Minibinder variants against a bacterial tRNA methyltransferase

A lysine stands out at this site on tRNA (guanine-N(1)-)-methyltransferase from Anaplasma phagocytophilum. It sits in a helix and offers a partner both a positive charge and a long hydrocarbon stem. Nearby lie an accessible beta strand and several hydrophobic side chains. All structures and outcomes described here are predicted by a model, and none is measured in an experiment.

Target sequence: MIFNVLTIFPQMFPGPLGVSNLGSALKKGLWTLNVFDIRAFANNKHNTVDDTPYGGGPGMLLRADVLGRCIDEVLSLHPNTKLMFTSPRGVSFTQDIARQTMNFDNITLLCGRFEGIDERVVDFYKLQEVSIGDYVLSGGELAAMVIIDTCVRMVPGVIGNAESLKQESMEGSLEYPQYTRPASWKGMEVPEVLLTGNHGEIEKWRRNASLSITAARRPDLLKDRYGENDVE

Starting minibinder, 81 residues: GARFAIYGYLGEFEDKDGNTITPTGVTYDVDDDDPSDITIVSVKYSKNGSDDDSDEDSLDDDSRRRARKAVKKYVKKFISN

Predicted starting complex, target first:
Amino acid sequence: MIFNVLTIFPQMFPGPLGVSNLGSALKKGLWTLNVFDIRAFANNKHNTVDDTPYGGGPGMLLRADVLGRCIDEVLSLHPNTKLMFTSPRGVSFTQDIARQTMNFDNITLLCGRFEGIDERVVDFYKLQEVSIGDYVLSGGELAAMVIIDTCVRMVPGVIGNAESLKQESMEGSLEYPQYTRPASWKGMEVPEVLLTGNHGEIEKWRRNASLSITAARRPDLLKDRYGENDVE
Amino acid sequence: GARFAIYGYLGEFEDKDGNTITPTGVTYDVDDDDPSDITIVSVKYSKNGSDDDSDEDSLDDDSRRRARKAVKKYVKKFISN
């Protein structure tokens, strides 16, 4: 499993991806991270990667010729790589998109900076634009890390318990409430059903709690369970 | 300087004291005129499966040479024809 990142800040990587379970998996070779420094592809008198937008407007854009050379290098090394662009205008990144992305053995994430990139890069390379939420970041690097984290957790051997991976799914409901020791804290007790050892009643309680939390916080997730768009 | 970096499992060897040295990161450059001409800029490694990566500067000269040789072999295989 190979991830390529194209960035003007290669020093941000591996960053959070290099620690804990993801970092251990990286060092064991369960996945590989390749970092391409976009600045190295400037190939002009002033080593510039950005310029002002045609037609006016605020700030700068990443230049098409610089990005094009960088993407062409990735394609020469990995001709079957899945090209993605982290962008606030992209489709929302979900667990389903992460699963679809994992159908590829080699994935390339272009990290945007400034006010974005030249649109001809998106069109020519047919970049899949993906958003991690309805907010603007200072650059695409953190979004790329979210995408990589989500994908790599599904690689066999990265997460120590495959059952935890199945239970952590965003598959139609939010996670049920969880408790650990101590049994009493700040005058608050663990729900008695969880102390009984009755696994049938525990499962029933957990299912009902999950549905209640989902209905309150993410009712949109419950619409898919009816199999139709019956929005009342 | 370097235009490329690879993080992962880049090989392993035992040093003179029996420690397992595992290169885990390489930063490198490719010659503009000869894509097979690779210059290793820096190497990161873990020792005995440590969770922390160390810079090659903390290796003795022999271990550093061996680490650089291992990562260069990996990089050439990775970008190979």

In the starting design, the binder's first strand pairs with the target's strand through backbone hydrogen bonds, from binder Arg3, Ala5 and Tyr7 to target Asp37, Val35 and Leu33, respectively. Binder loops reach the helix carrying the lysine, Lys27, and the end of the binder's helix rests near target Leu77. Each mutant is made from and compared with the baseline, the best design so far. Substitutions always refer to the binder.

Mutant 1. With p.Ile79Arg, predicted affinity decreases sharply. Binder Ile79, near the end of the helix, lies against target Leu77, whereas the arginine mutant has no reliably modelled pose. Replacing a compact hydrophobic side chain with a long, charged one may unsettle this end of the interface in the starting design, but there are no new contacts to confirm that. The baseline keeps Ile79.

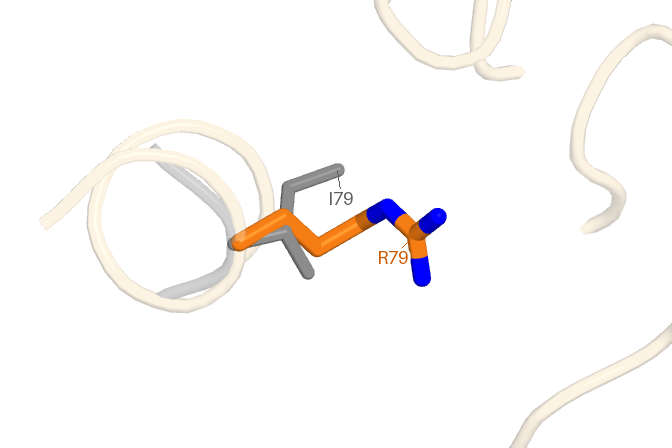
Close-up of p.Ile79Arg with the old binder laid onto the new pose, the old side chain gray and the new one orange; target residues, otherwise blue, are too distant to be drawn. Here and below, any dashes link polar atoms that lie close in one sampled model; the text goes by what most predictions agree on, which may be fewer bonds.

Mutant 2. The substitution p.Asp53Val leaves predicted binding essentially unchanged. Binder Asp53, in a loop, leans on target Lys27 and forms a salt bridge with it, while the uncharged valine only grazes it. Elsewhere, binder Tyr9 gains contact with target Lys27, and binder Phe78 with target Leu77. The salt bridge seems to contribute little, as is common where water competes for the charges. The baseline stays as it is.

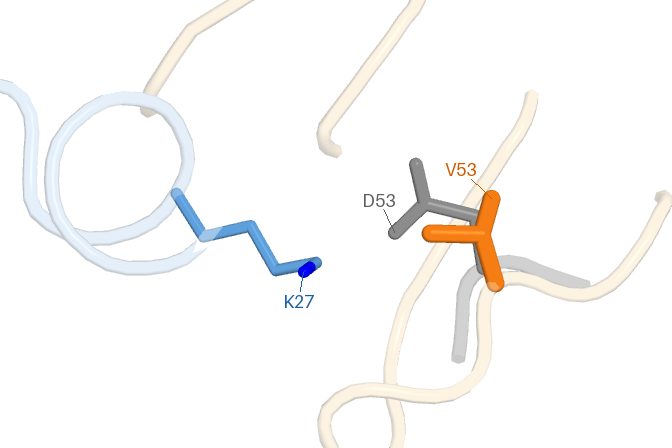
Close-up of p.Asp53Val with target Lys27.

Mutant 3. The p.Ala5Thr mutant ranks far lower. Binder Ala5 sits in the middle of the paired strand, its backbone bonded to that of target Val35. With threonine there, the binder cannot be placed with confidence. Threonine usually suits strands, so the likely difficulty is local: its branched, polar side chain may not fit where a methyl group does. Ala5 is retained.

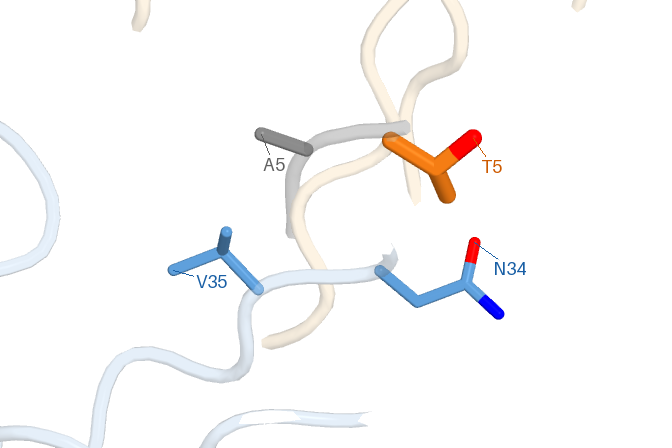
Close-up of p.Ala5Thr with target Asn34 and Val35.

Mutant 4. With p.Ala5Ser, predicted binding is reduced. Serine preserves the backbone hydrogen bond to target Val35, and binder Ala2 gains a contact with target Phe41, so the contacts alone do not explain the loss. Taken with threonine, the result suggests that a hydroxyl is unwelcome here and that extra bulk makes matters worse. The starting design remains the baseline.

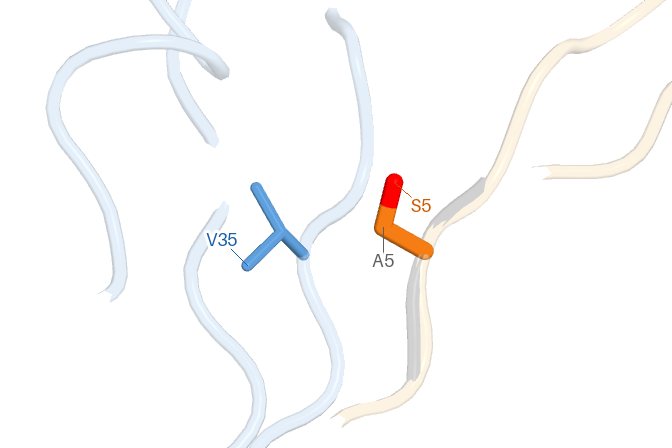
Close-up of p.Ala5Ser with target Val35.

Mutant 5. The p.Tyr9Gly mutant comes out far behind in the prediction. Binder Tyr9, in the loop after the first strand, makes a backbone hydrogen bond with target Leu26 and rests against target Lys28. The glycine mutant yields no trustworthy pose. Glycine could in principle make the same backbone bond, so the cost probably comes from losing the ring and loosening the loop. Tyr9 stays.

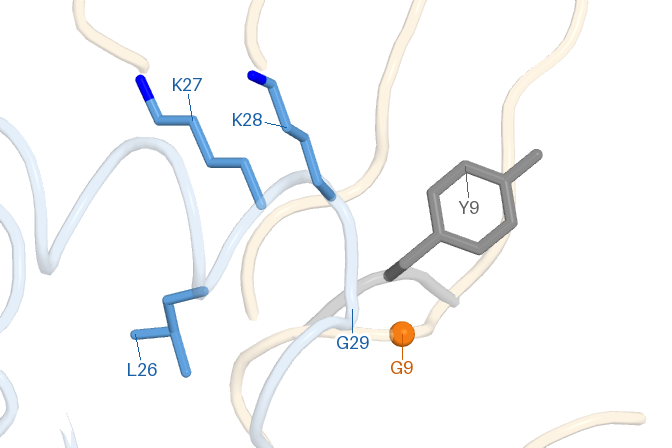
Close-up of p.Tyr9Gly with target Leu26, Lys27, Lys28 and Gly29.

Mutant 6. For p.Asp53Val/p.Ile79Arg, predicted affinity is about level with the baseline. Binder Val53 touches target Lys27 without the former salt bridge. Binder Arg79 keeps isoleucine's contact with target Leu77 and adds a salt bridge to target Glu73. Compare mutant 1, where the same arginine alone is very costly: its effect evidently depends on the rest of the binder, although the contacts do not show how Val53 alters it. The pair is not carried forward.

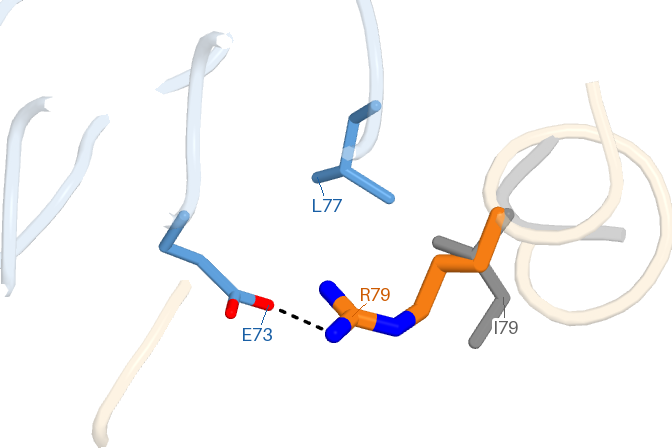
Close-up of p.Ile79Arg with target Glu73 and Leu77.

Mutant 7. With p.Ile6Thr/p.Asp53Val, predicted affinity increases. Binder Ile6, in the paired strand, only brushes target Thr32, Leu33 and Asn34, whereas Thr6 hydrogen-bonds to Asn34. Val53 gives up the salt bridge and has no persistent target contact. The backbone hydrogen bond to target Lys27 passes from binder Asp51 to Ser50, binder Phe78 shifts from target Asn34 to Thr32, and binder Tyr9 leaves target Lys28. Since p.Asp53Val alone is neutral, threonine is the likely source of the gain: it keeps isoleucine's branched shape while giving a polar neighbor a partner. This mutant becomes the baseline, with both substitutions.

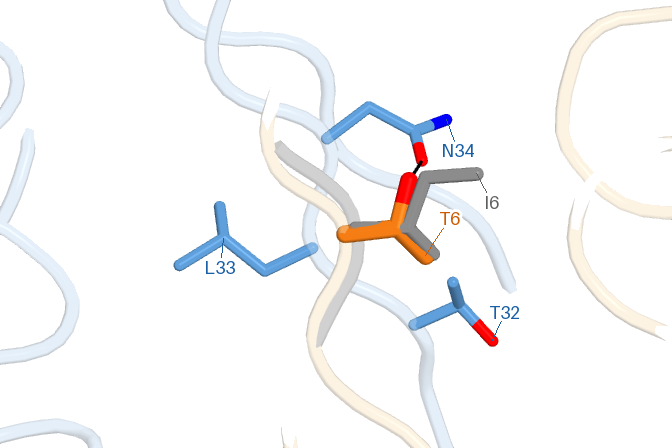
Close-up of p.Ile6Thr with target Thr32, Leu33 and Asn34.

Mutant 8. The p.Phe4Pro mutant ranks lower. In the baseline, binder Phe4 extends from the first strand onto target Phe36 and Glu73, and proline keeps only Phe36. Binder Arg3 loses its backbone bond to target Asp37 and its contact with Ala40, and binder Tyr7 loses a hydrogen bond to the backbone of target Phe13. Binder Ala2 does pick up target Phe41. Proline lacks an amide hydrogen and constrains the backbone, so it plausibly distorts the strand as well as removing aromatic surface. Phe4 is kept.

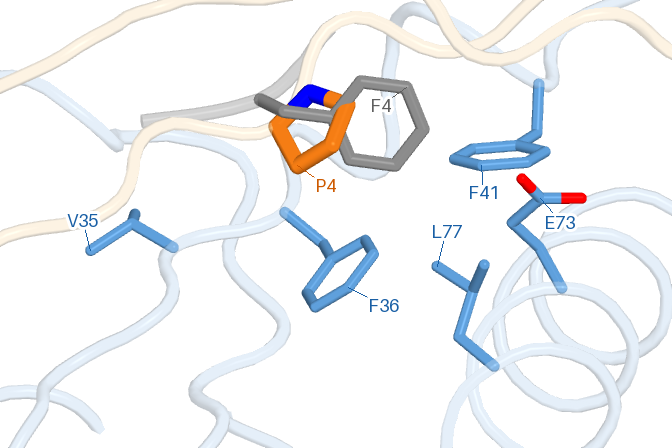
Close-up of p.Phe4Pro with target Val35, Phe36, Phe41, Glu73 and Leu77.

Mutant 9. When p.Ile79Arg is made alongside the existing Thr6 and Val53, predicted binding is improved. Isoleucine offers only packing against target Leu77, while arginine retains this and forms a salt bridge with target Glu73, a helical turn away. Its hydrocarbon stem and charged tip appear to match that mixed surface. Binder Tyr9 regains target Lys28, binder Asp51 hydrogen-bonds to target Ser24, and binder Phe78 moves from target Thr32 to Leu77, while binder Ser50 releases target Lys27. Given mutants 1 and 6, arginine may help only when the rest of the interface is well seated. Arg79 joins the baseline.

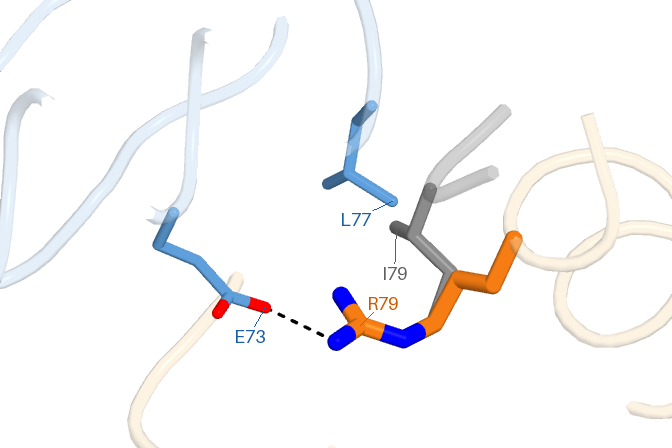
Close-up of p.Ile79Arg with target Glu73 and Leu77, the old binder laid onto the new pose.

Mutant 10. After p.Tyr7Phe, the design ranks about the same. Either ring at this strand position nestles among target Phe13, Pro14, Leu26, Leu33 and Val35, and the backbone bond to Leu33 persists. The hydrogen bond to the Phe13 backbone disappears with the hydroxyl. The binder's loops trade contacts with target Ser24 and Lys28 for polar ones with Lys27, and binder Phe78 reaches target Ile2. The ring's hydrophobic packing seems to matter more than its hydroxyl. The baseline keeps Tyr7.

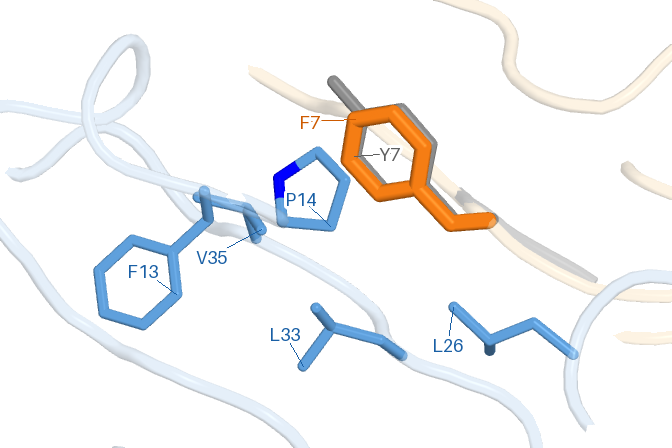
Close-up of p.Tyr7Phe with target Phe13, Pro14, Leu26, Leu33 and Val35.

Mutant 11. With p.Phe4Met, predicted affinity decreases. Binder Phe4 now contacts target Phe36, Phe41 and Glu73, and methionine misses Phe41. As with proline, binder Ala2 meets Phe41 while binder Arg3 loses target Asp37 and Ala40. Farther away, binder Ser50 gains target Lys27, binder Phe78 gains target Thr32, and binder Asp51 loses target Ser24. A flat ring probably fits the target's phenylalanines better than a flexible chain does, and may hold the start of the strand in place. Phe4 remains.

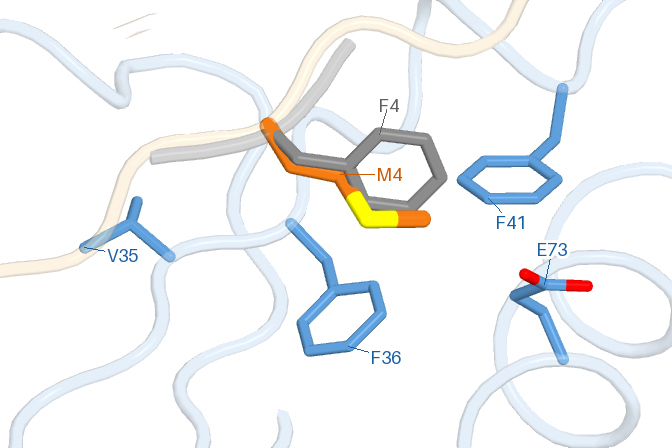
Close-up of p.Phe4Met with target Val35, Phe36, Phe41 and Glu73.

Mutant 12. The p.Thr6Val/p.Tyr9His mutant comes out behind in the prediction. Binder Val6 has threonine's shape but no hydroxyl, and the hydrogen bond to target Asn34 is lost. Binder His9 preserves tyrosine's contacts with target Leu26 and Lys28 and adds a hydrogen bond to the Lys27 backbone. Binder Arg3 again lets go of target Asp37 and Ala40, and binder Phe78 leaves target Leu77. The missing hydroxyl is a plausible cause, but the effects of the two substitutions cannot be separated. Neither is kept.

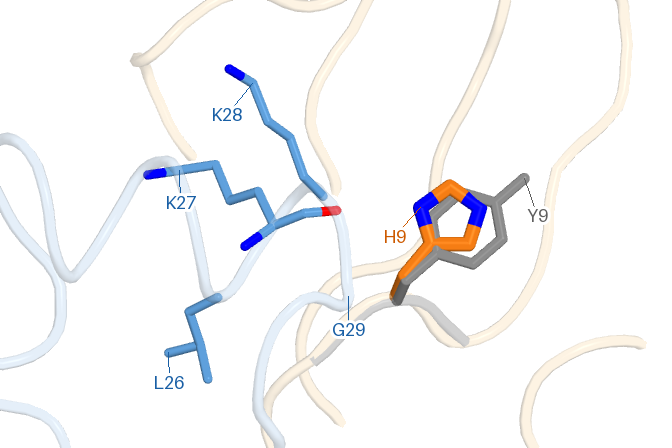
Close-up of p.Tyr9His with target Leu26, Lys27, Lys28 and Gly29.

Mutant 13. The p.Phe78Met mutant ranks slightly higher. Binder Phe78, in the helix, lies against target Leu77 and His78, whereas methionine makes only glancing contact with target Asn34. The contacts do not account for this small gain, though it suggests that the ring is dispensable here. Met78 enters the baseline.

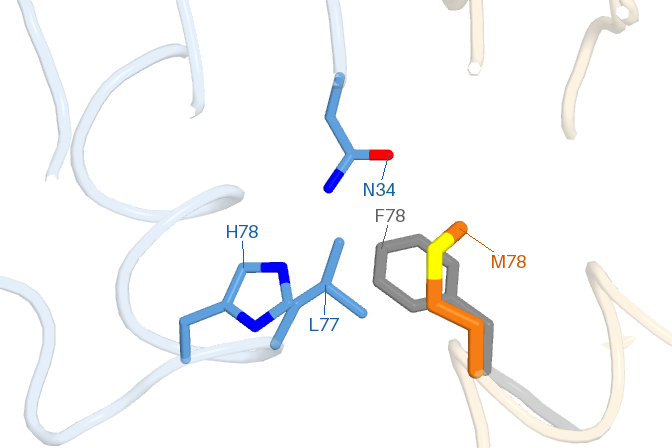
Close-up of p.Phe78Met with target Asn34, Leu77 and His78.

Mutant 14. With p.Thr6Leu, predicted binding is greatly reduced. Binder Thr6 hydrogen-bonds to target Asn34, and with leucine no dependable pose emerges. Loss of that bond is unlikely to be the whole reason, since designs with isoleucine or valine here still dock in the model. Those residues, like threonine, branch at the beta carbon and favor strands. Leucine branches farther out and may crowd the target or support the strand less well. Thr6 is retained.

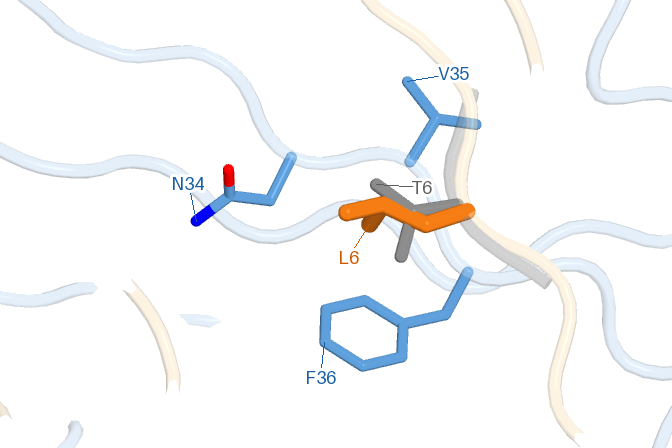
Close-up of p.Thr6Leu with target Asn34, Val35 and Phe36, the old binder laid onto the new pose.

The best design of the series is mutant 13, which carries p.Ile6Thr/p.Asp53Val/p.Phe78Met/p.Ile79Arg relative to the start. It ranks far higher than the starting design, and its interface is predicted with confidence.

Final sequence: GARFATYGYLGEFEDKDGNTITPTGVTYDVDDDDPSDITIVSVKYSKNGSDDVSDEDSLDDDSRRRARKAVKKYVKKMRSN

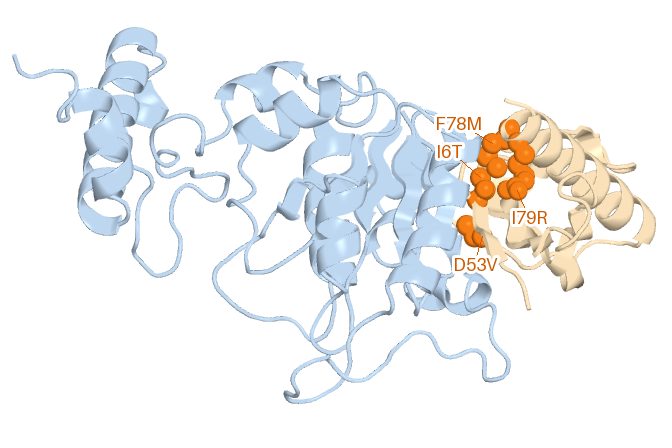
The whole final complex, with the target pale blue, the binder pale orange and the side chains that differ from the start as orange spheres.

Against this target, the predictions favor a binder strand that pairs with the target backbone from Leu33 to Asp37. Along that strand they prefer phenylalanine at position 4 against target Phe36 and Phe41, alanine at 5, and threonine at 6 to hydrogen-bond with target Asn34. At binder position 7, either tyrosine or phenylalanine suits the hydrophobic patch around target Phe13 and Leu26, and tyrosine at 9 appears to steady the following loop against the target helix. In the binder's helix, arginine at 79 is favored for reaching both target Glu73 and Leu77, but its advantage appears only with Thr6 and Val53 present. Methionine has a slight edge at binder position 78, and the salt bridge from position 53 to target Lys27 seems optional. The predictions argue against proline or methionine at 4, serine and especially threonine at 5, leucine at 6, and glycine at 9.